The target is the epsilon chain of ATP synthase from Orientia, or possibly one domain of it. The binding site is a largely hydrophobic stretch of strands, bordered by loops and part of a helix, with a few charged side chains in and around it.

Target sequence: MKPINSTTLIVKILALEKIIYNNNTVDMLVLPGLEGVLAVLPQHLPMLVVLKFGIVEVHYNDRNIDRFTISGGIVKVDSQVVDIISMFAMNCTHIDGLKIKAKIEEINAVTSSKQSTLLQEEHKFLIANLELLS

The starting design is a 91-residue minibinder: GITLEDLFDVEVIREDDEEDEEIEFEEALELAEEDDEDYEVILEPKEPNGGGTFFAFDYLKEKFPNYFALVSEAKIKDGKVIVKFLLVKKR

Here is the predicted structure of the unmutated complex.
């Protein structure tokens, strides 16, 4: 018999340590784990999951799904609390091919000798998102 | 206490405009206080277990407080989870 208040997850997505998403009504979380896609439900043993580039699905309030592309990262699961820690994340409803191409052009305009590692990783992330639109 | 090198074979690459440089982890610890460059830390577990990644994340955050510690790549090779962290200088 489980307490009724343990039927949801509290999910945060942090990109560069900044909270970009916070939802405490989550029924199920679907993650692009290194070894394959996995689902996280309430009432979990503590665990850490290593993510690859892919789509995070946040299923909440029965029928709603928020989707994010994520550049990889670490997920820390402890009871009802899930922290998704990544470099980059993009809400799939905001993925716009023209805006992505424009941002790629901006990055390409920076000379290669001046591109930071982080800028190079952002470039890879944006290209991968553009490929998803096809 | 337990160090990162107790659990992992550690490769550190210091990012440089001219040429990236492989350095020892202890050297990176000493340089990081003054340094403006980013680092790559590639961790290969000494044993096939994968359980050390959480320790590594917390360890890197503690030892490099002026840097973001970010997972940029991960792969499985011969039953080991190999993880690459980026240490990106905070501004």
């Amino acid at each position: 018999m489980k307490p009724i208040n343990s039927t949801t997850l509290i999910v945060k997505i942090l990109a560069l340590e900044k909270i970009i998403y916070n939802n405490n009504t989550v029924d199920m979380l679907v993650l692009p784990g290194l070894e394959g896609v996995l689902a996280v439900l309430p009432q979990h043993l503590p665990m850490l999951v290593v993510l690859k580039f892919g789509i995070v699905e946040v299923h909440y309030n029965d029928r709603n799904i928020d989707r994010f592309t994520i550049s990889g990262g670490i997920v820390k699961v402890d009871s009802q609390v899930v922290d998704i820690i990544s470099m980059f994340a993009m809400n799939c409803t905001h993925i716009d091919g023209l805006k992505i191409k424009a941002k790629i052009e901006e990055i390409n305009a920076v000379t290669s000798s001046k591109q930071s590692t982080l800028l190079q990783e952002e470039h890879k992330f944006l290209i991968a998102n553009l490929e998803l639109l096809s | 206490g337990i160090t990162l090198e107790d659990l992992f074979d550690v490769e550190v690459i210091r990012e440089d405009d001219e040429e990236d440089e492989e350095i020892e982890f202890e050297e990176a610890l000493e340089l990081a206080e003054e340094d403006d460059e980013d680092y790559e830390v590639i961790l290969e577990p000494k044993e096939p277990n994968g359980g050390g990644t959480f320790f590594a994340f917390d360890y890197l955050k503690e030892k490099f407080p002026n840097y973001f510690a970010l997972v940029s790549e991960a792969k499985i090779k011969d039953g080991k989870v190999i993880v690459k962290f980026l240490l990106v200088k905070k501004r």

Its second helix sets T53, F54 and F57 against the target's strands, around L48, I74, K76 and I85. Its third and fourth strands reach the target's loops at L16, E17, L34 and E35, and the target's helix at T117 and L118. Nothing here rests on measured binding, as all structures and effects are predicted. Each step makes one substitution in the best design so far, the current lead.

What's the likely effect of G50P, at a binder loop glycine with no steady target contact? Likely no real change. The proline only grazes the target's L48, and any stiffening of the loop brings no evident benefit. The starting design remains the current lead.

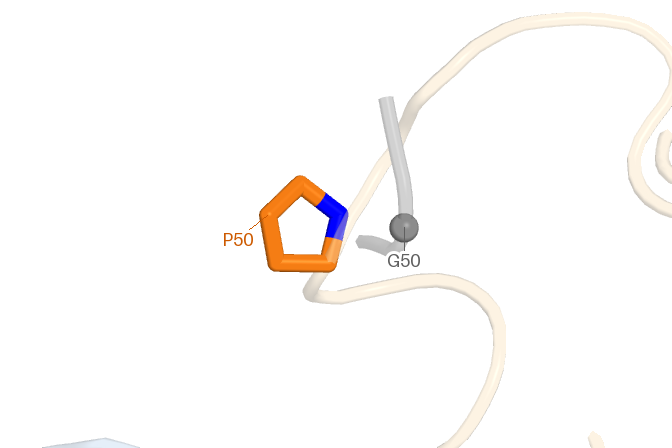
G50P, with no target residue near enough to draw; close-ups show the old side chain in gray, the new one in orange and target residues in blue. Each close-up shows one of several predicted models, with close polar atoms joined by dashes; the text goes by what most predictions agree on, which may be fewer bonds.

Does K75A, which trims a third-strand lysine that brushes the target's L34, make a stronger binder than the current lead? No, the two are predicted to be equivalent. Alanine brushes L34 too, suggesting that the lysine's length and charge add little. The substitution is set aside.

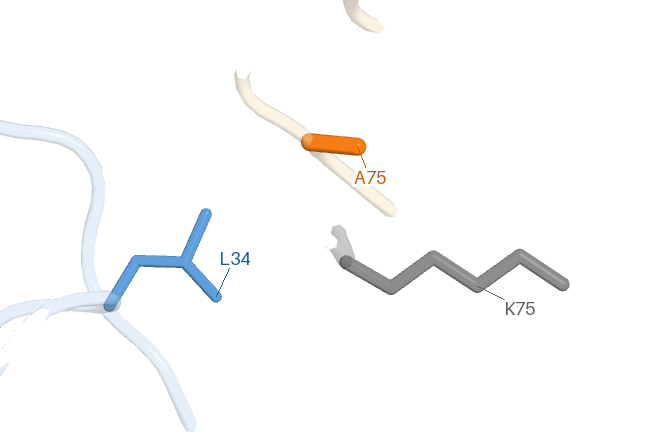
K75A beside the target's L34.

Which way would binding move with F68H, at a third-strand phenylalanine resting on the target's L16 and E17? Probably nowhere. Histidine trades that packing for a hydrogen bond to E17. The backbone of binder A69 also bonds to E17, and binder T53 and F54 pick up the target's I74 and I85, but binder K90 loses its salt bridge to E17. The gains and losses may cancel, and F68 stays.

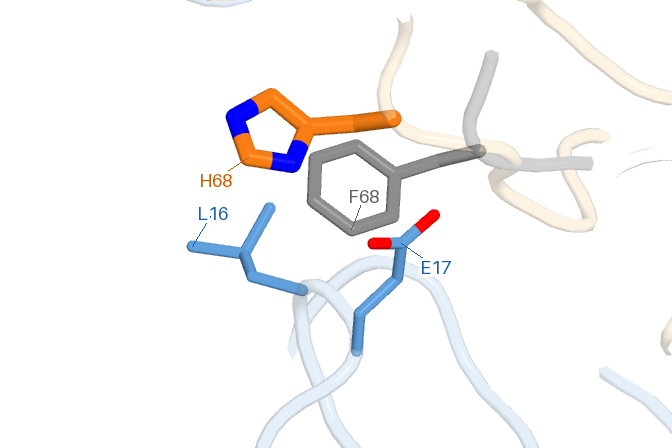
F68H with the target's L16 and E17.

What should we expect from I76V, where the binder's third strand leans on the target's L34 and E35? Likely about the same binding. Valine, one carbon smaller, holds on to E35 and lets go of L34, so that contact seems dispensable. The current lead is unchanged.

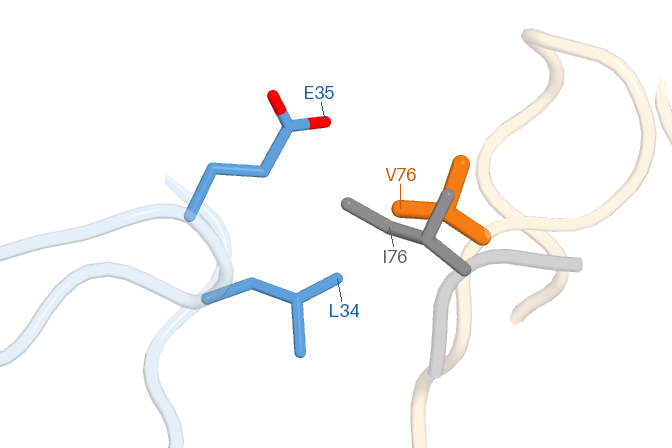
The binder's I76V next to the target's L34 and E35.

Back at binder K75, with its faint touch on the target's L34, is the K75V variant a stronger binder? No, it is modelled as equivalent and is not kept. Valine generally suits strands, but it makes the same glancing contact as lysine and alanine. This position appears to matter little to the interface.

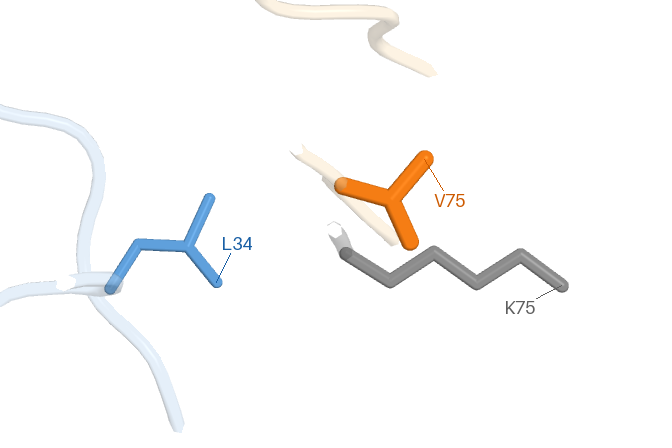
K75V alongside the target's L34.

If the current lead acquires K90H, replacing a loop lysine that forms a salt bridge with the target's E17, where would binding go? It most likely stays flat. Histidine, shorter and mostly uncharged, hardly reaches E17. The bridge may be worth little, as is common for ion pairs exposed to water, and the current lead stands.

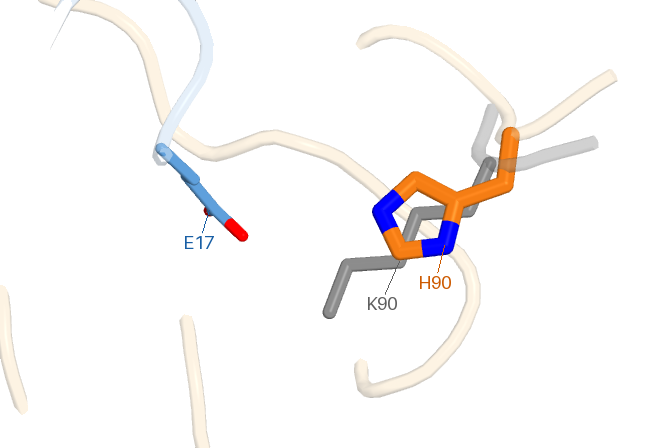
K90H near the target's E17.

What's the likely effect of E19D, in a binder loop where the glutamate makes no lasting contact with the target? Likely none to speak of. Aspartate carries the same charge on a shorter side chain and finds no steady partner either. It is not carried forward.

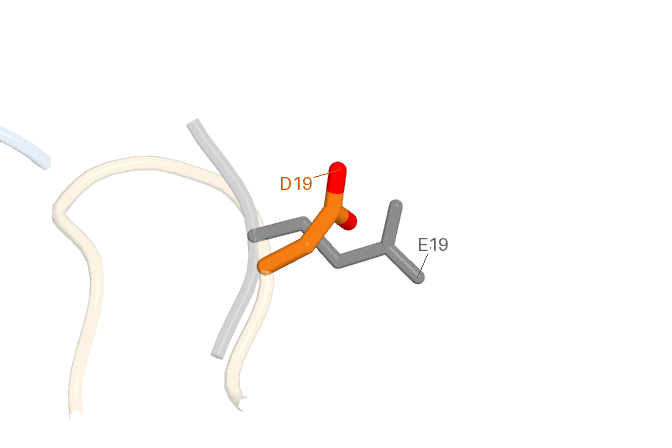
E19D, with no target residue close enough to show.

Does A74L, which enlarges a third-strand alanine lightly touching the target's L34 and V50, give a stronger binder? No, it is predicted to be weaker. The variant has no reliably modelled position on the target, so there are no new contacts to interpret. Leucine may simply be too large for the space, and the binder keeps A74.

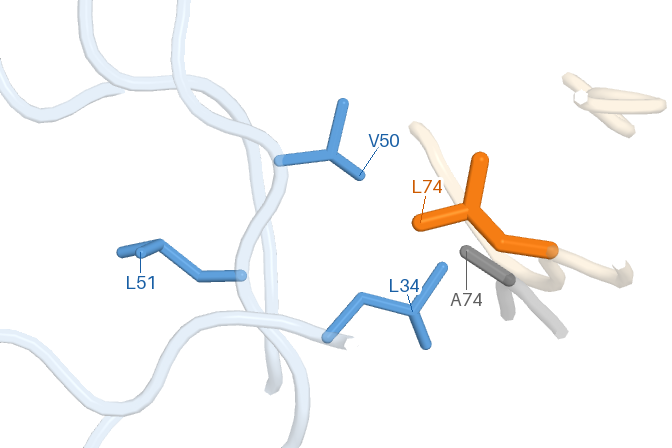
A74L among the target's L34, V50 and L51.

Which direction would binding take with G52D, at a loop glycine just before the binder's second helix that has no regular target partner? Upward, most likely. The aspartate forms a salt bridge with the target's K76. Binder F54 adds contacts with the target's D83 and I85, and binder T53 moves from the target's L48 to I74. Meanwhile, binder V71 and I76 release the target's G73 and E35, respectively. The new charge pair plausibly anchors the start of the helix, and this variant becomes the current lead.

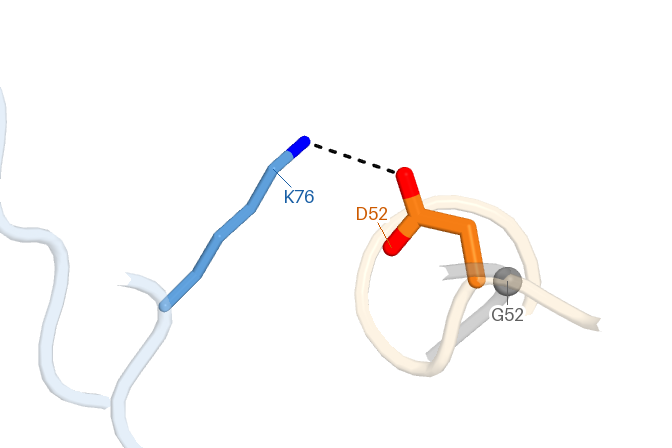
G52D and the target's K76, with the old binder laid onto the new pose.

What is K61Y likely to do, at a second-helix lysine lying against the target's E17? It likely causes a large loss in binding. Tyrosine finds no steady contact, and the binder shifts on the target. Some new packing appears at binder T53, F57 and V71, but binder D52 loses its bridge to K76, E15 its hydrogen bond to T117, and F54 its contact with I74. A flexible, positive side chain probably suits the acidic E17 better than a bulky ring does. K61 stays.

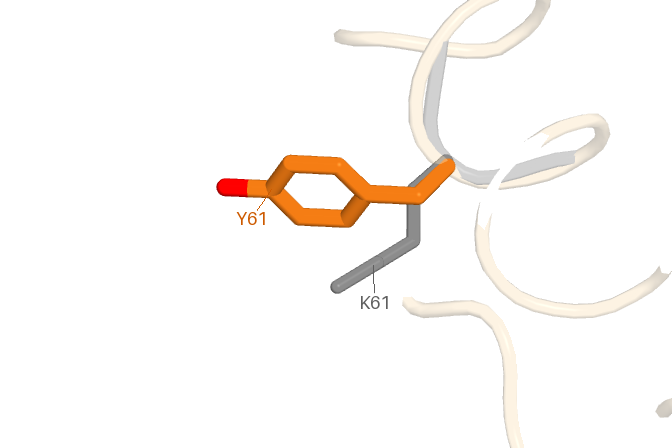
K61Y, with the old binder laid onto the new pose and no target residue near enough to draw.

Is the T53A variant, which shrinks a second-helix threonine resting on the target's I74, stronger than the current lead? Yes, it is predicted to be stronger. Alanine only skims the target's L48 and I74, and binder K90 loses its bridge to E17, so the contacts don't explain the gain. Alanine favors helices more than threonine does, and its small size may let this helix settle more comfortably. T53A joins G52D in the current lead.

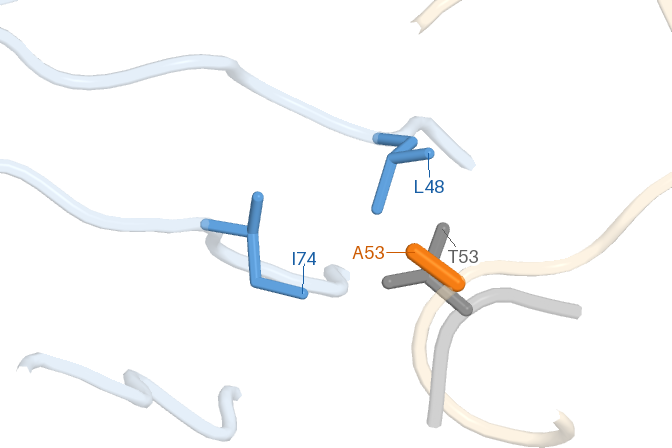
T53A facing the target's L48 and I74.

Suppose the current lead acquires V81E, at a fourth-strand valine nestled against the target's L48 and V50: which way would binding move? Downward, most likely. Glutamate keeps only V50. Binder F57, A74 and I76 gain some packing, but D52 loses its salt bridge, and F54 and K61 part from the target's D83 and E17. Placing a charge against a hydrophobic patch is the probable cost, and V81 is retained.

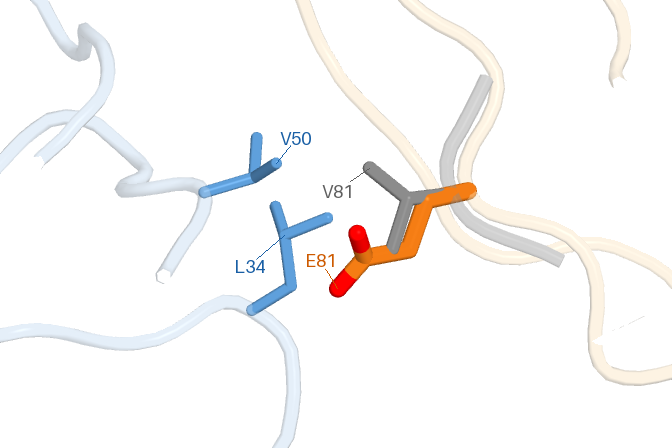
V81E with the target's L34 and V50, the old binder laid onto the new pose.

What's the likely effect of D52Y, which replaces the loop aspartate paired with the target's K76? Likely a loss in binding. Tyrosine, like the original glycine, makes no dependable target contact. Both comparisons suggest that the negative charge is what counts here, so D52 remains.

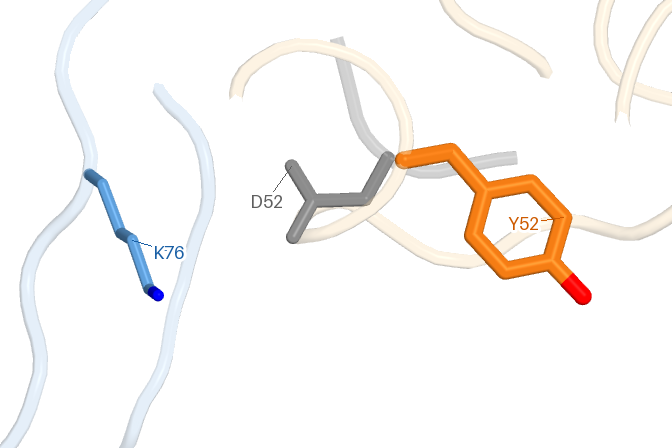
D52Y near the target's K76.

Does F68Y, adding a hydroxyl to the third-strand ring that now rests on the target's E17 alone, make a stronger binder? No, the prediction is a tie. Tyrosine lies against E17 as phenylalanine does, and its hydroxyl seems to add nothing. The current lead does not change.

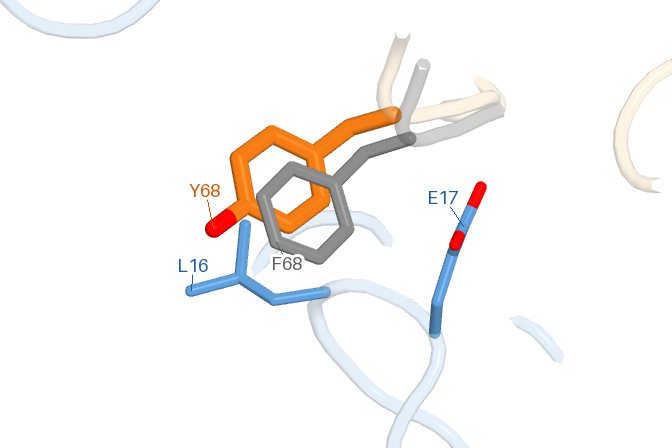
F68Y with the target's L16 and E17.

Where would binding go with F68L, which swaps that same ring on the target's E17 for a branched aliphatic side chain? Up, most likely. Leucine also sits against E17, so the contacts offer no explanation. Since histidine and tyrosine each only match phenylalanine, a compact side chain without a ring may fit this spot better. F68L is carried forward.

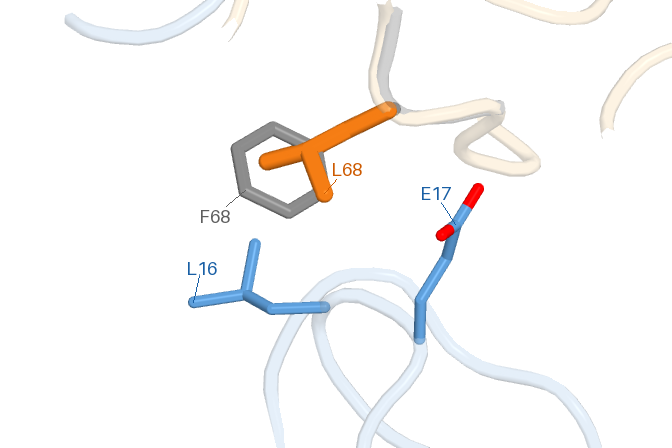
F68L beside the target's L16 and E17.

What should come of F54M, at a second-helix phenylalanine touching the target's L48, I74, V75, K76, D83 and I85? Likely weaker binding. Methionine retains only K76 and I85, and a regained contact between binder V71 and the target's G73 does not make up for it. A broad, rigid ring probably covers these strands better than a slim, flexible chain. F54 stays.

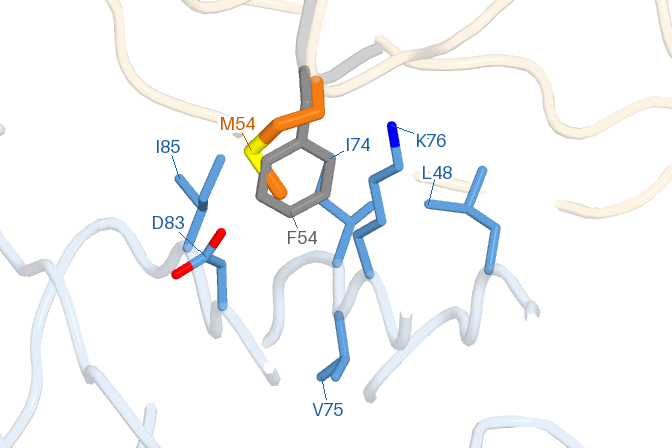
F54M amid the target's L48, I74, V75, K76, D83 and I85.

The best design overall carries G52D, T53A and F68L. It is predicted to bind far better than the starting design, and its interface is modelled with confidence.

Final sequence: GITLEDLFDVEVIREDDEEDEEIEFEEALELAEEDDEDYEVILEPKEPNGGDAFFAFDYLKEKFPNYLALVSEAKIKDGKVIVKFLLVKKR

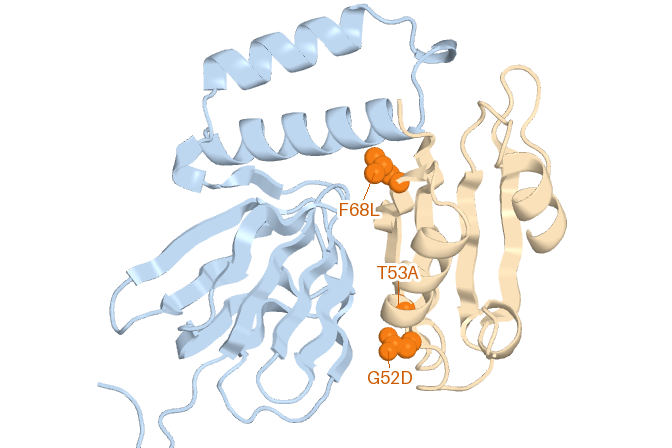
The whole final complex, with the target in pale blue, the binder in pale orange and the side chains that differ from the start as orange spheres.

The predictions favor a binder that covers the target's strands with well-fitted hydrophobic side chains. The aromatic ring of binder F54 is central, with F57 and V71 also meeting the target's I85, and alanine preferred to threonine at 53. Binder A74, I76 and V81 gather around the target's V50. Binder L70, L86 and V88, untested here, cover the target's L16, M87, T117 and L118.

Around that core, the predictions favor complementary charge: an aspartate at binder position 52 for the target's K76, and a lysine at 61 beside the target's E17. At binder position 68, also against E17, leucine is preferred to a ring. The substitutions tried at binder positions 19, 50, 75, 76 and 90 make little predicted difference. The changes to avoid in the binder are extra bulk at 74, a negative charge at 81, trading the ring at 54 for methionine, and tyrosine at 52 or, above all, at 61.